The target was a DUF2442 domain-containing protein from Devosia.

Target sequence: MPLKVTSIRTAPPFKLQVMFSDGVYGVFDAARMLGEPGSVSALRDRRYFGRVTLENGVPTWPNHFDISPDWLREEIEKQGGLVLRETRRAR

Starting nanobody, numbered sequentially along the chain: EVQLVESGGGLVQPGRSLTLSCAASGSISSNLPMGWYRQAPGKQRELVAAILGDVPFYADSVKGRFTISRDNAKNSIYLQMNSLRPEDTALYYCARLRRPGTLEYYWGQGTQVTVSS

Modelled complex:
């Protein structure tokens, strides 16, 4: 099944709190992404950043900038920002 | 190696409060995720609350009743548990991510919370 975001909220200054469809929680720090040119530059305004919604499990802004759930998952993992919702085995 | 030591569990009546504490041993200067999990008999170990940097997460069942906090100077996290219910009864474990890029955790031994009249 494709990975999707099932809930999303913002946190200051430019962070996304997300739940993935596989039961993993994450916090994404968007600072580096916001340094890129193009349509992402509109997201540098905190009020506009906060207008993110989910469209078919994809974080999307009103200017149609969106973030792939797979890309998002990989970036949060690199940042060390993932936690499991449940554990099935002692590790 | 990191060791996690939980404290603050006990037997309390419904509607009362408890504060759990977790101290990480050793010289750790990291903001890696830490959190609280719980396991009731016959159930999987489930996330209760976690703090990733300065951003808290809560399970829906505890949101509004529990508050997680972190004291980086003491390498500690706390769980303030208000309005306790019998279904909060569980063994509560402190957990800390071992390193970035993994979902492997260090675990404490657990502290029992029992909510019963």
């Amino acid at each position: 099944m494709p990975l999707k975001v099932t809930s999303i909220r913002t946190a200051p200054p430019f962070k996304l709190q997300v739940m993935f469809s596989d039961g993993v929680y994450g916090v994404f720090d968007a600072a580096r992404m916001l340094g890129e040119p193009g349509s992402v530059s509109a997201l540098r305004d905190r009020r506009y950043f906060g207008r993110v919604t989910l469209e078919n499990g994809v974080p999307t802004w009103p200017n149609h900038f969106d973030i792939s759930p797979d890309w998002l998952r990989e970036e949060i993992e690199k940042q060390g920002g993932l936690v499991l919702r449940e554990t099935r085995r002692a590790r | 190696e990191v060791q996690l030591v939980e404290s603050g569990g006990g037997l309390v009546q419904p509607g009362r409060s408890l504060t759990l504490s977790c101290a990480a041993s050793g010289s750790i200067s990291s903001n890696l995720p830490m959190g609280w999990y719980r396991q009731a008999p016959g159930k999987q170990r489930e996330l209760v609350a976690a703090i990733l940097g300065d951003v808290p997460f809560y399970a829906d069942s505890v949101k509004g009743r529990f508050t997680i906090s972190r004291d980086n100077a003491k390498n500690s996290i706390y769980l303030q548990m208000n309005s306790l219910r019998p279904e909060d009864t569980a063994l509560y474990y402190c957990a800390r991510l071992r390193r970035p890029g993994t979902l492997e955790y260090y675990w404490g031994q657990g502290t029992q919370v029992t909510v019963s009249s």

All structures and changes in binding described here were computed, and none was measured.

## Mutant 1: L52N/E104W

With L52N/E104W in the binder, the complex was predicted to be less stable, and the starting design was retained. In CDR2, Leu52 had rested against the target's Val27, Gly81, Leu82 and Val83, whereas Glu104 in CDR3 had no lasting contact. The mutant could not be placed reliably on the target. A polar amide probably suited this nonpolar patch poorly, although the two replacements were not tested separately.

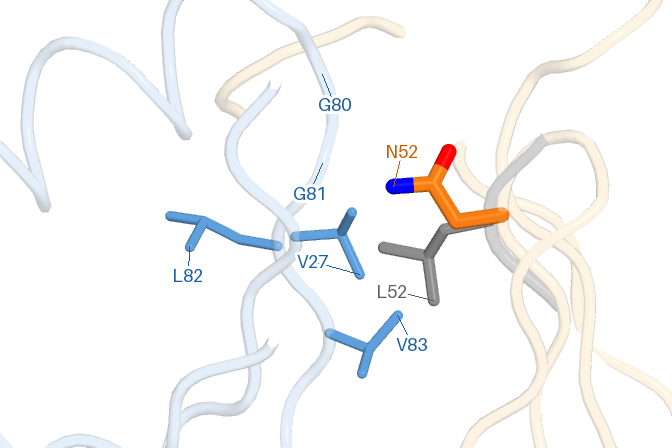
L52N is overlaid on the earlier design's pose, with the old side chain in gray, the new one in orange and target residues Val27 and Gly80 to Val83 in blue. These views use one predicted model apiece and draw its polar contacts as dashes; only those that persist from model to model count as bonds in the text.

## Mutant 2: F57I

F57I was flagged as probably binding more tightly than the starting design, and it became the best design so far. In CDR2, Phe57 had lain across the target's strand residues Gln17, Tyr25, Gly26 and Val27; isoleucine kept Gln17 and Tyr25. Elsewhere, the binder's Leu52 and Leu103 gained contacts with target Gly26 and Val83 respectively, while its Val55 left Gln17. The smaller hydrophobic side chain may have let its neighbours settle more favorably.

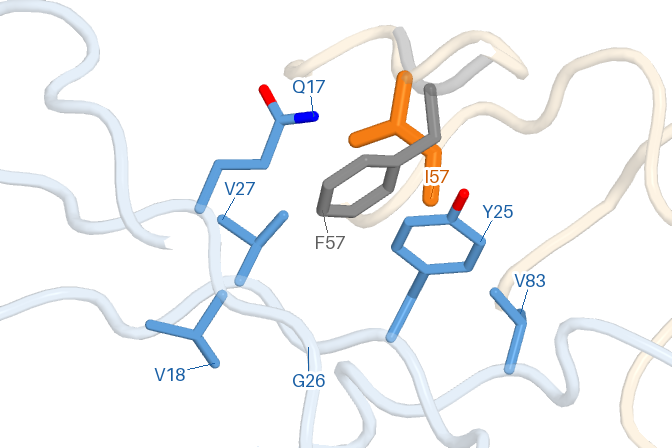
F57I is shown with target residues including Gln17, Tyr25, Gly26 and Val27.

## Mutant 3: D54N

Introduced into the best design so far, D54N was predicted to preserve binding, and it was not adopted. Asp54 in CDR2 had formed a salt bridge with target Lys15, which the neutral asparagine only grazed, while the binder's Trp107 gained contact with target Arg91. The charge pair therefore seemed to contribute little, as is common where water competes for both partners.

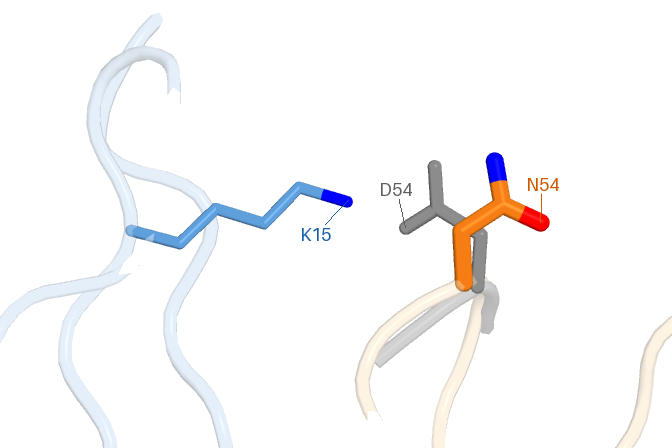
D54N is shown beside target Lys15.

## Mutant 4: Y105G/Y106F

Between the best design so far and the Y105G/Y106F mutant, the better predicted binder was the former, by a wide margin. In CDR3, Tyr105 had lain against target Leu84 and hydrogen-bonded to its backbone, while Tyr106 had no persistent partner. No dependable binding geometry emerged for the mutant. Glycine removes the ring and makes a loop more flexible, so it was the likelier cause, though Y106F could not be excluded.

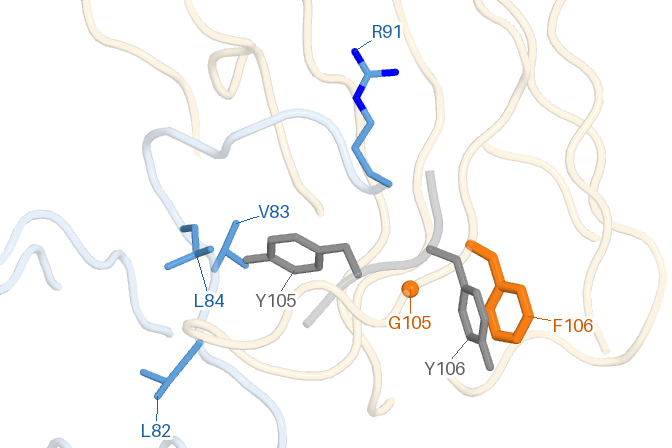
Y105G/Y106F is shown with target Leu82, Val83, Leu84 and Arg91.

## Mutant 5: E104M

With E104M in place, the mutant was expected to match the best design so far, which was kept. Glu104 in CDR3 had made no sustained contact, and methionine only brushed target Arg91. The binder's Val55 also regained target Gln17. A hydrophobic side chain presumably offered little where there was so little surface to bury it against.

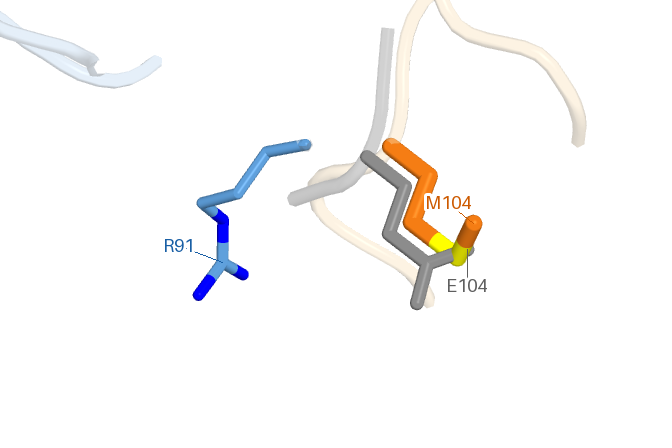
E104M is shown near target Arg91.

## Mutant 6: V55Y/G101H

Once the binder acquired V55Y/G101H, the modelled complex was less stable, and the pair was set aside. Tyr55 in CDR2 kept valine's contacts with target Ala11 and Val27, added Lys15 and Gln17, and hydrogen-bonded to the latter. In CDR3, where Gly101 had scarcely reached target Glu77, histidine bonded to that residue's backbone and leaned on Lys78. The binder's Leu52 lost target Gly26. These mostly richer contacts did not explain the decline, and neither replacement could be singled out.

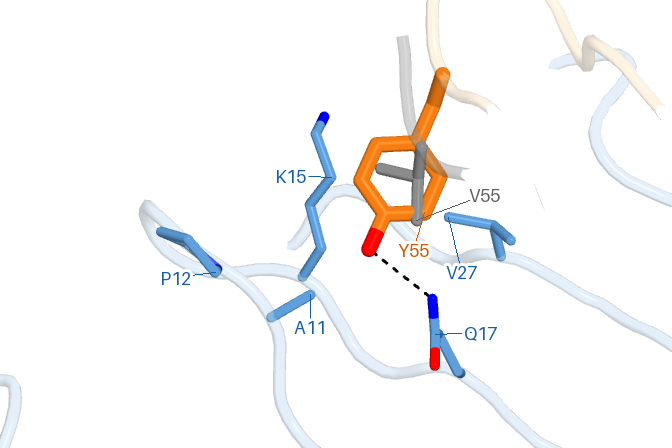
V55Y is shown among target Ala11, Pro12, Lys15, Gln17 and Val27.

## Mutant 7: Y58I

Y58I was predicted to be probably indistinguishable from the best design so far and was not carried forward. Tyr58 in CDR2 had only skimmed target Tyr25, and isoleucine made no regular contact at all. The aromatic ring thus appeared dispensable at this edge of the interface.

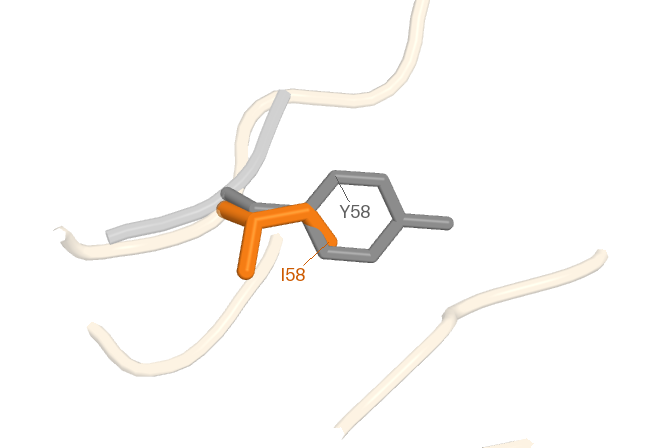
Y58I is shown with no target residue close enough to be drawn.

## Mutant 8: L52R/G101I

Engineered into the best design so far, L52R/G101I greatly weakened predicted binding and was discarded. The binder's Leu52 had contacted target Gly26, Val27 and Gly81 to Val83, while its Gly101 lay at the fringe of Glu77. The mutant's position on the target was too uncertain to assign contacts. As with asparagine earlier, a polar residue at 52, now long and charged, plausibly conflicted with the nonpolar patch, although isoleucine may also have strained CDR3.

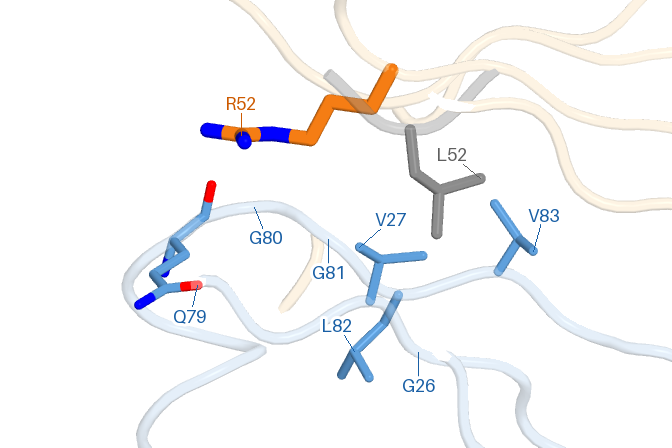
L52R is overlaid on the earlier design's pose, with target Gly26, Val27 and Gln79 to Val83.

## Mutant 9: E104K

Of the best design so far and the E104K mutant, neither was predicted to bind better, so glutamate stayed. Neither side chain engaged the target consistently, though the binder's Val55 again picked up target Gln17. Tolerance of both methionine and a reversed charge suggested that this CDR3 position lay outside the working interface.

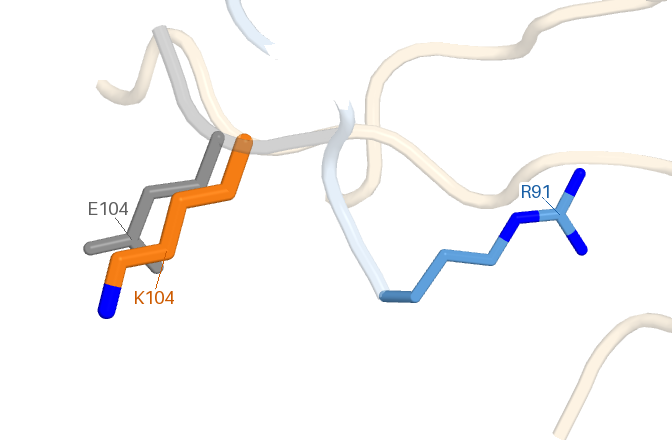
E104K is shown with target Arg91.

## Mutant 10: L52V/Y58F

With L52V/Y58F, the mutant was predicted to outperform the best design so far by a large margin, and both replacements were carried forward alongside F57I. Val52 kept only target Val27 from leucine's broad footprint, and Phe58, like tyrosine, hardly met target Tyr25. The binder's Leu47, Ala50 and Ile57 all gained contact with target Val83 as its Leu103 lost it, and its Lys63 moved away from the similarly charged target Arg9.

A shorter hydrophobic residue at 52 may have allowed the surrounding surface to close around Val83. The marginal role of position 58 supported that reading, but neither replacement was tested alone.

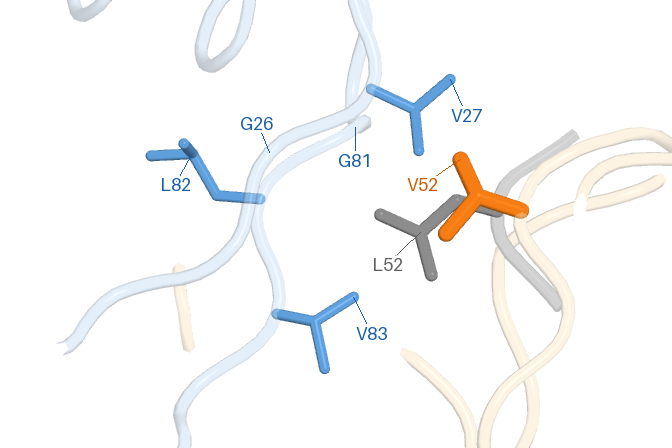
L52V is shown with target Gly26, Val27, Gly81, Leu82 and Val83.

## Mutant 11: V55S

When the binder took on V55S, the complex was computed to be less stable, and valine was retained. Val55 in CDR2 had sat against target Ala11 and Val27, whereas serine made only glancing contact with Lys15, Gln17 and Val27. The backbone of binder Pro56 gained a hydrogen bond to target Gln17, but the binder's Ala50 lost Val83 and its Lys63 again approached Arg9. Loss of a snug nonpolar contact was the likely cost.

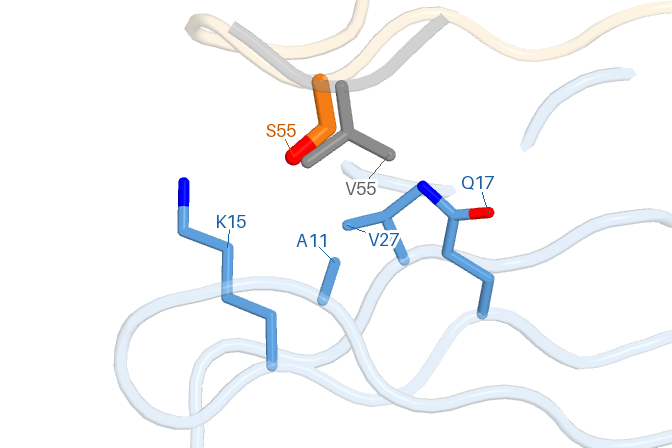
V55S is shown with target Ala11, Lys15, Gln17 and Val27.

## Mutant 12: N31I

N31I was flagged as probably level with the best design so far in predicted binding, and it was left out. Asn31 in CDR1 had no stable partner, and isoleucine only just reached target Gln79. Nearby, the binder's Leu32 gained target Gly80, and its Pro33 gained Gly81 and Val83. This extra packing by CDR1 brought no evident benefit.

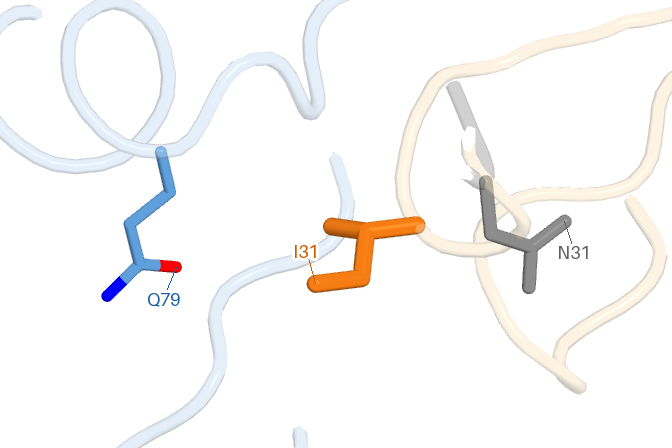
N31I is shown beside target Gln79.

## Mutant 13: P100S

Built into the best design so far, P100S left predicted binding essentially unchanged and was not kept. Pro100 in CDR3 had lightly touched target Glu77, Lys78 and Gly80, around the end of a helix. Serine did likewise and also grazed Gln79, while the binder's Lys63 drew near target Arg9. The loop apparently did not depend on proline's rigidity.

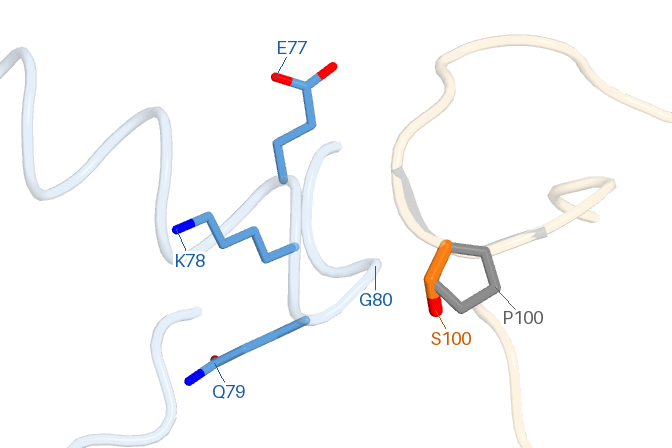
P100S is shown with target Glu77, Lys78, Gln79 and Gly80.

## Mutant 14: P100Y

Between the P100Y mutant and the best design so far, the predictions favored neither, and proline remained. Tyrosine exchanged proline's faint contacts for firmer packing against target Gln79 and Gly80, with binder Lys63 once more near target Arg9. Since proline, serine and tyrosine fared alike, position 100 seemed to be a permissive site on the rim.

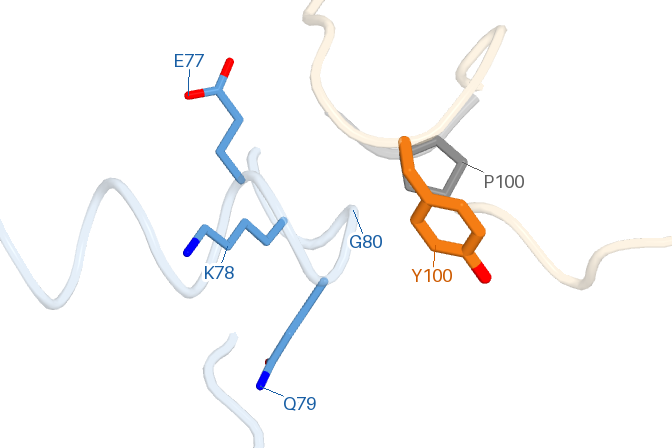
P100Y is shown alongside target residues Glu77 to Gly80.

## Mutant 15: P33T

With P33T, the mutant was expected to surpass the best design so far as a binder, and it took that design's place. Pro33 in CDR1 had simply rested on target Gly80, whereas threonine hydrogen-bonded to its backbone. Meanwhile, the binder's Tyr105 gave up its packing and hydrogen bond at target Leu84 and bonded to the backbone of Leu82. Unlike proline, threonine can donate hydrogen bonds, which probably suited the accessible main chain of a glycine-containing loop.

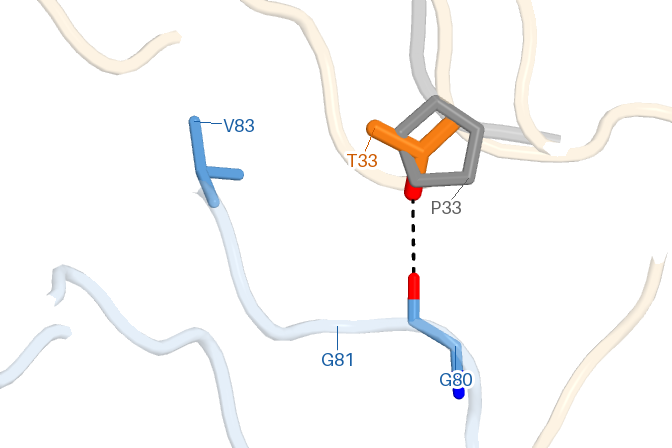
P33T is shown with target Gly80, Gly81 and Val83.

## Mutant 16: L97N

With L97N added to the binder, the predicted complex became less stable, so leucine was kept. Leu97 in CDR3 had pressed against target Gly80, but asparagine held no lasting contact. The hydrogen bonds from binder Thr33 to target Gly80 and from binder Gly101 to target Glu77 also disappeared. New contacts of the binder's Val52 with Gly81 and its Leu103 with Val83 evidently did not compensate. Leucine may have helped hold this target segment in position for its neighbours.

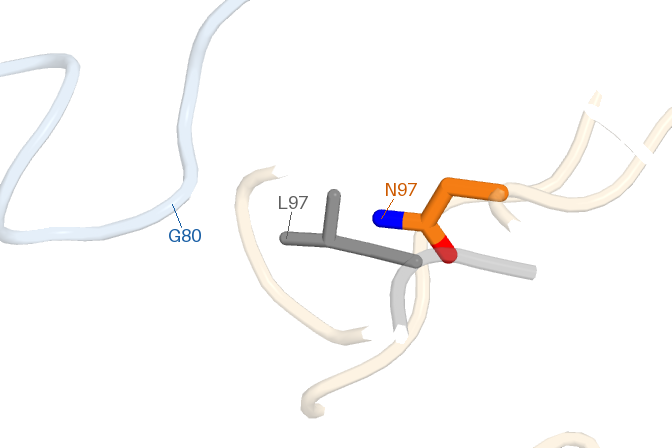
L97N is shown beside target Gly80.

## Mutant 17: A50L/V55T

A50L/V55T was predicted to bind much more loosely than the best design so far and was rejected. In CDR2, Leu50 contacted target Val83 as alanine had, while Thr55 kept target Val27, lost Ala11 and hydrogen-bonded to Lys15. The binder's Ile57 lost Val27, its Val52 gained Gly81, and its Lys63 neared Arg9. Crowding at 50 or added polarity at 55, echoing serine there, could each have contributed, but their effects were not separated.

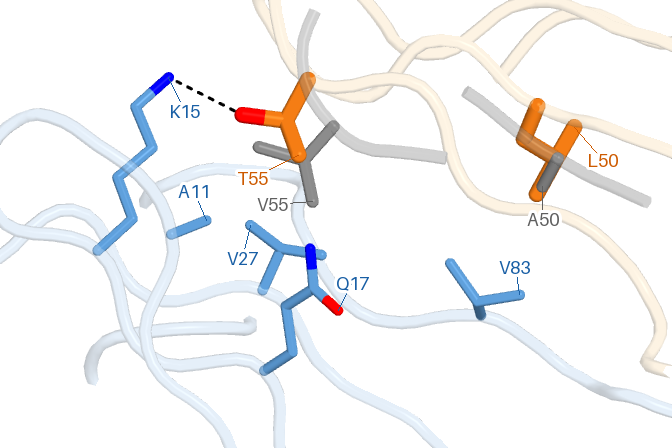
A50L/V55T is shown with target Ala11, Lys15, Gln17, Val27 and Val83.

## Mutant 18: V52I

Introduced into the best design so far, V52I loosened modelled binding, and valine stayed. Isoleucine retained the contact with target Val27 and extended to Gly81 and Val83, while the binder's Ile57 gained target Gln17. The wider footprint resembled that of leucine. Because this replacement was made alone, it strengthened the inference that position 52 favored a compact hydrophobic residue over one that touched more of the target.

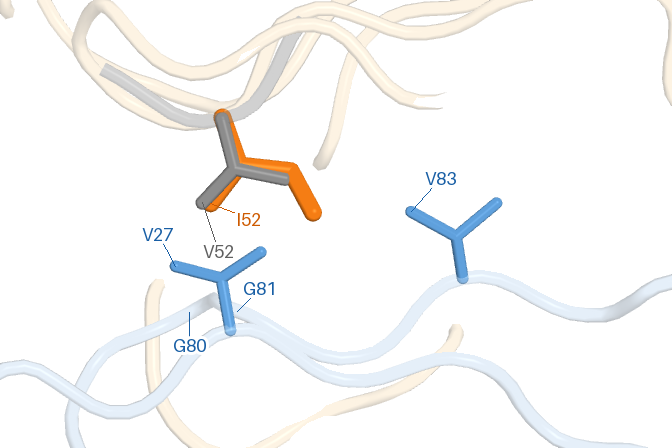
V52I is shown with target Val27, Gly80, Gly81 and Val83.

## The resulting design and the target's preferences

The best design overall was mutant 15, which carried P33T/L52V/F57I/Y58F and was predicted to bind far better than the starting nanobody, with a confidently modelled interface.

Final sequence: EVQLVESGGGLVQPGRSLTLSCAASGSISSNLTMGWYRQAPGKQRELVAAIVGDVPIFADSVKGRFTISRDNAKNSIYLQMNSLRPEDTALYYCARLRRPGTLEYYWGQGTQVTVSS

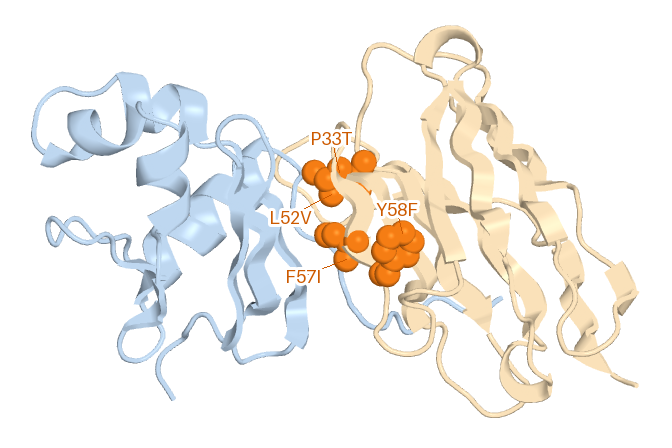
The whole final complex is shown with the target in pale blue, the binder in pale orange and the side chains that differ from the start as orange spheres.

The predictions favored compact hydrophobic side chains against the target's Ala11, Tyr25, Val27 and Val83, supplied by the binder's Ala50, Val52, Val55 and Ile57. They also favored hydrogen bonds to the target's backbone between Glu77 and Thr87. The binder's Thr33 bonded to Gly80, apparently supported by its nonpolar Leu97, while its Gly101 and Tyr105 bonded to Glu77 and Leu82. Binder Leu103 and framework residues Tyr37, Arg45, Leu47 and Trp107 lined the same stretch, although none was varied.

The predictions disfavored extra bulk at binder position 52 and small polar residues at 55 and 97. Polar residues at 52, leucine at 50, tyrosine at 55, large residues at 101 and glycine at 105 also appeared best avoided, though that evidence came only from paired replacements. Single replacements at 31, 54, 58, 100 and 104 made little difference. Overall, predicted binding to this target benefited more from a close nonpolar fit and well-placed bonds to its backbone than from larger side chains or added contacts at the rim.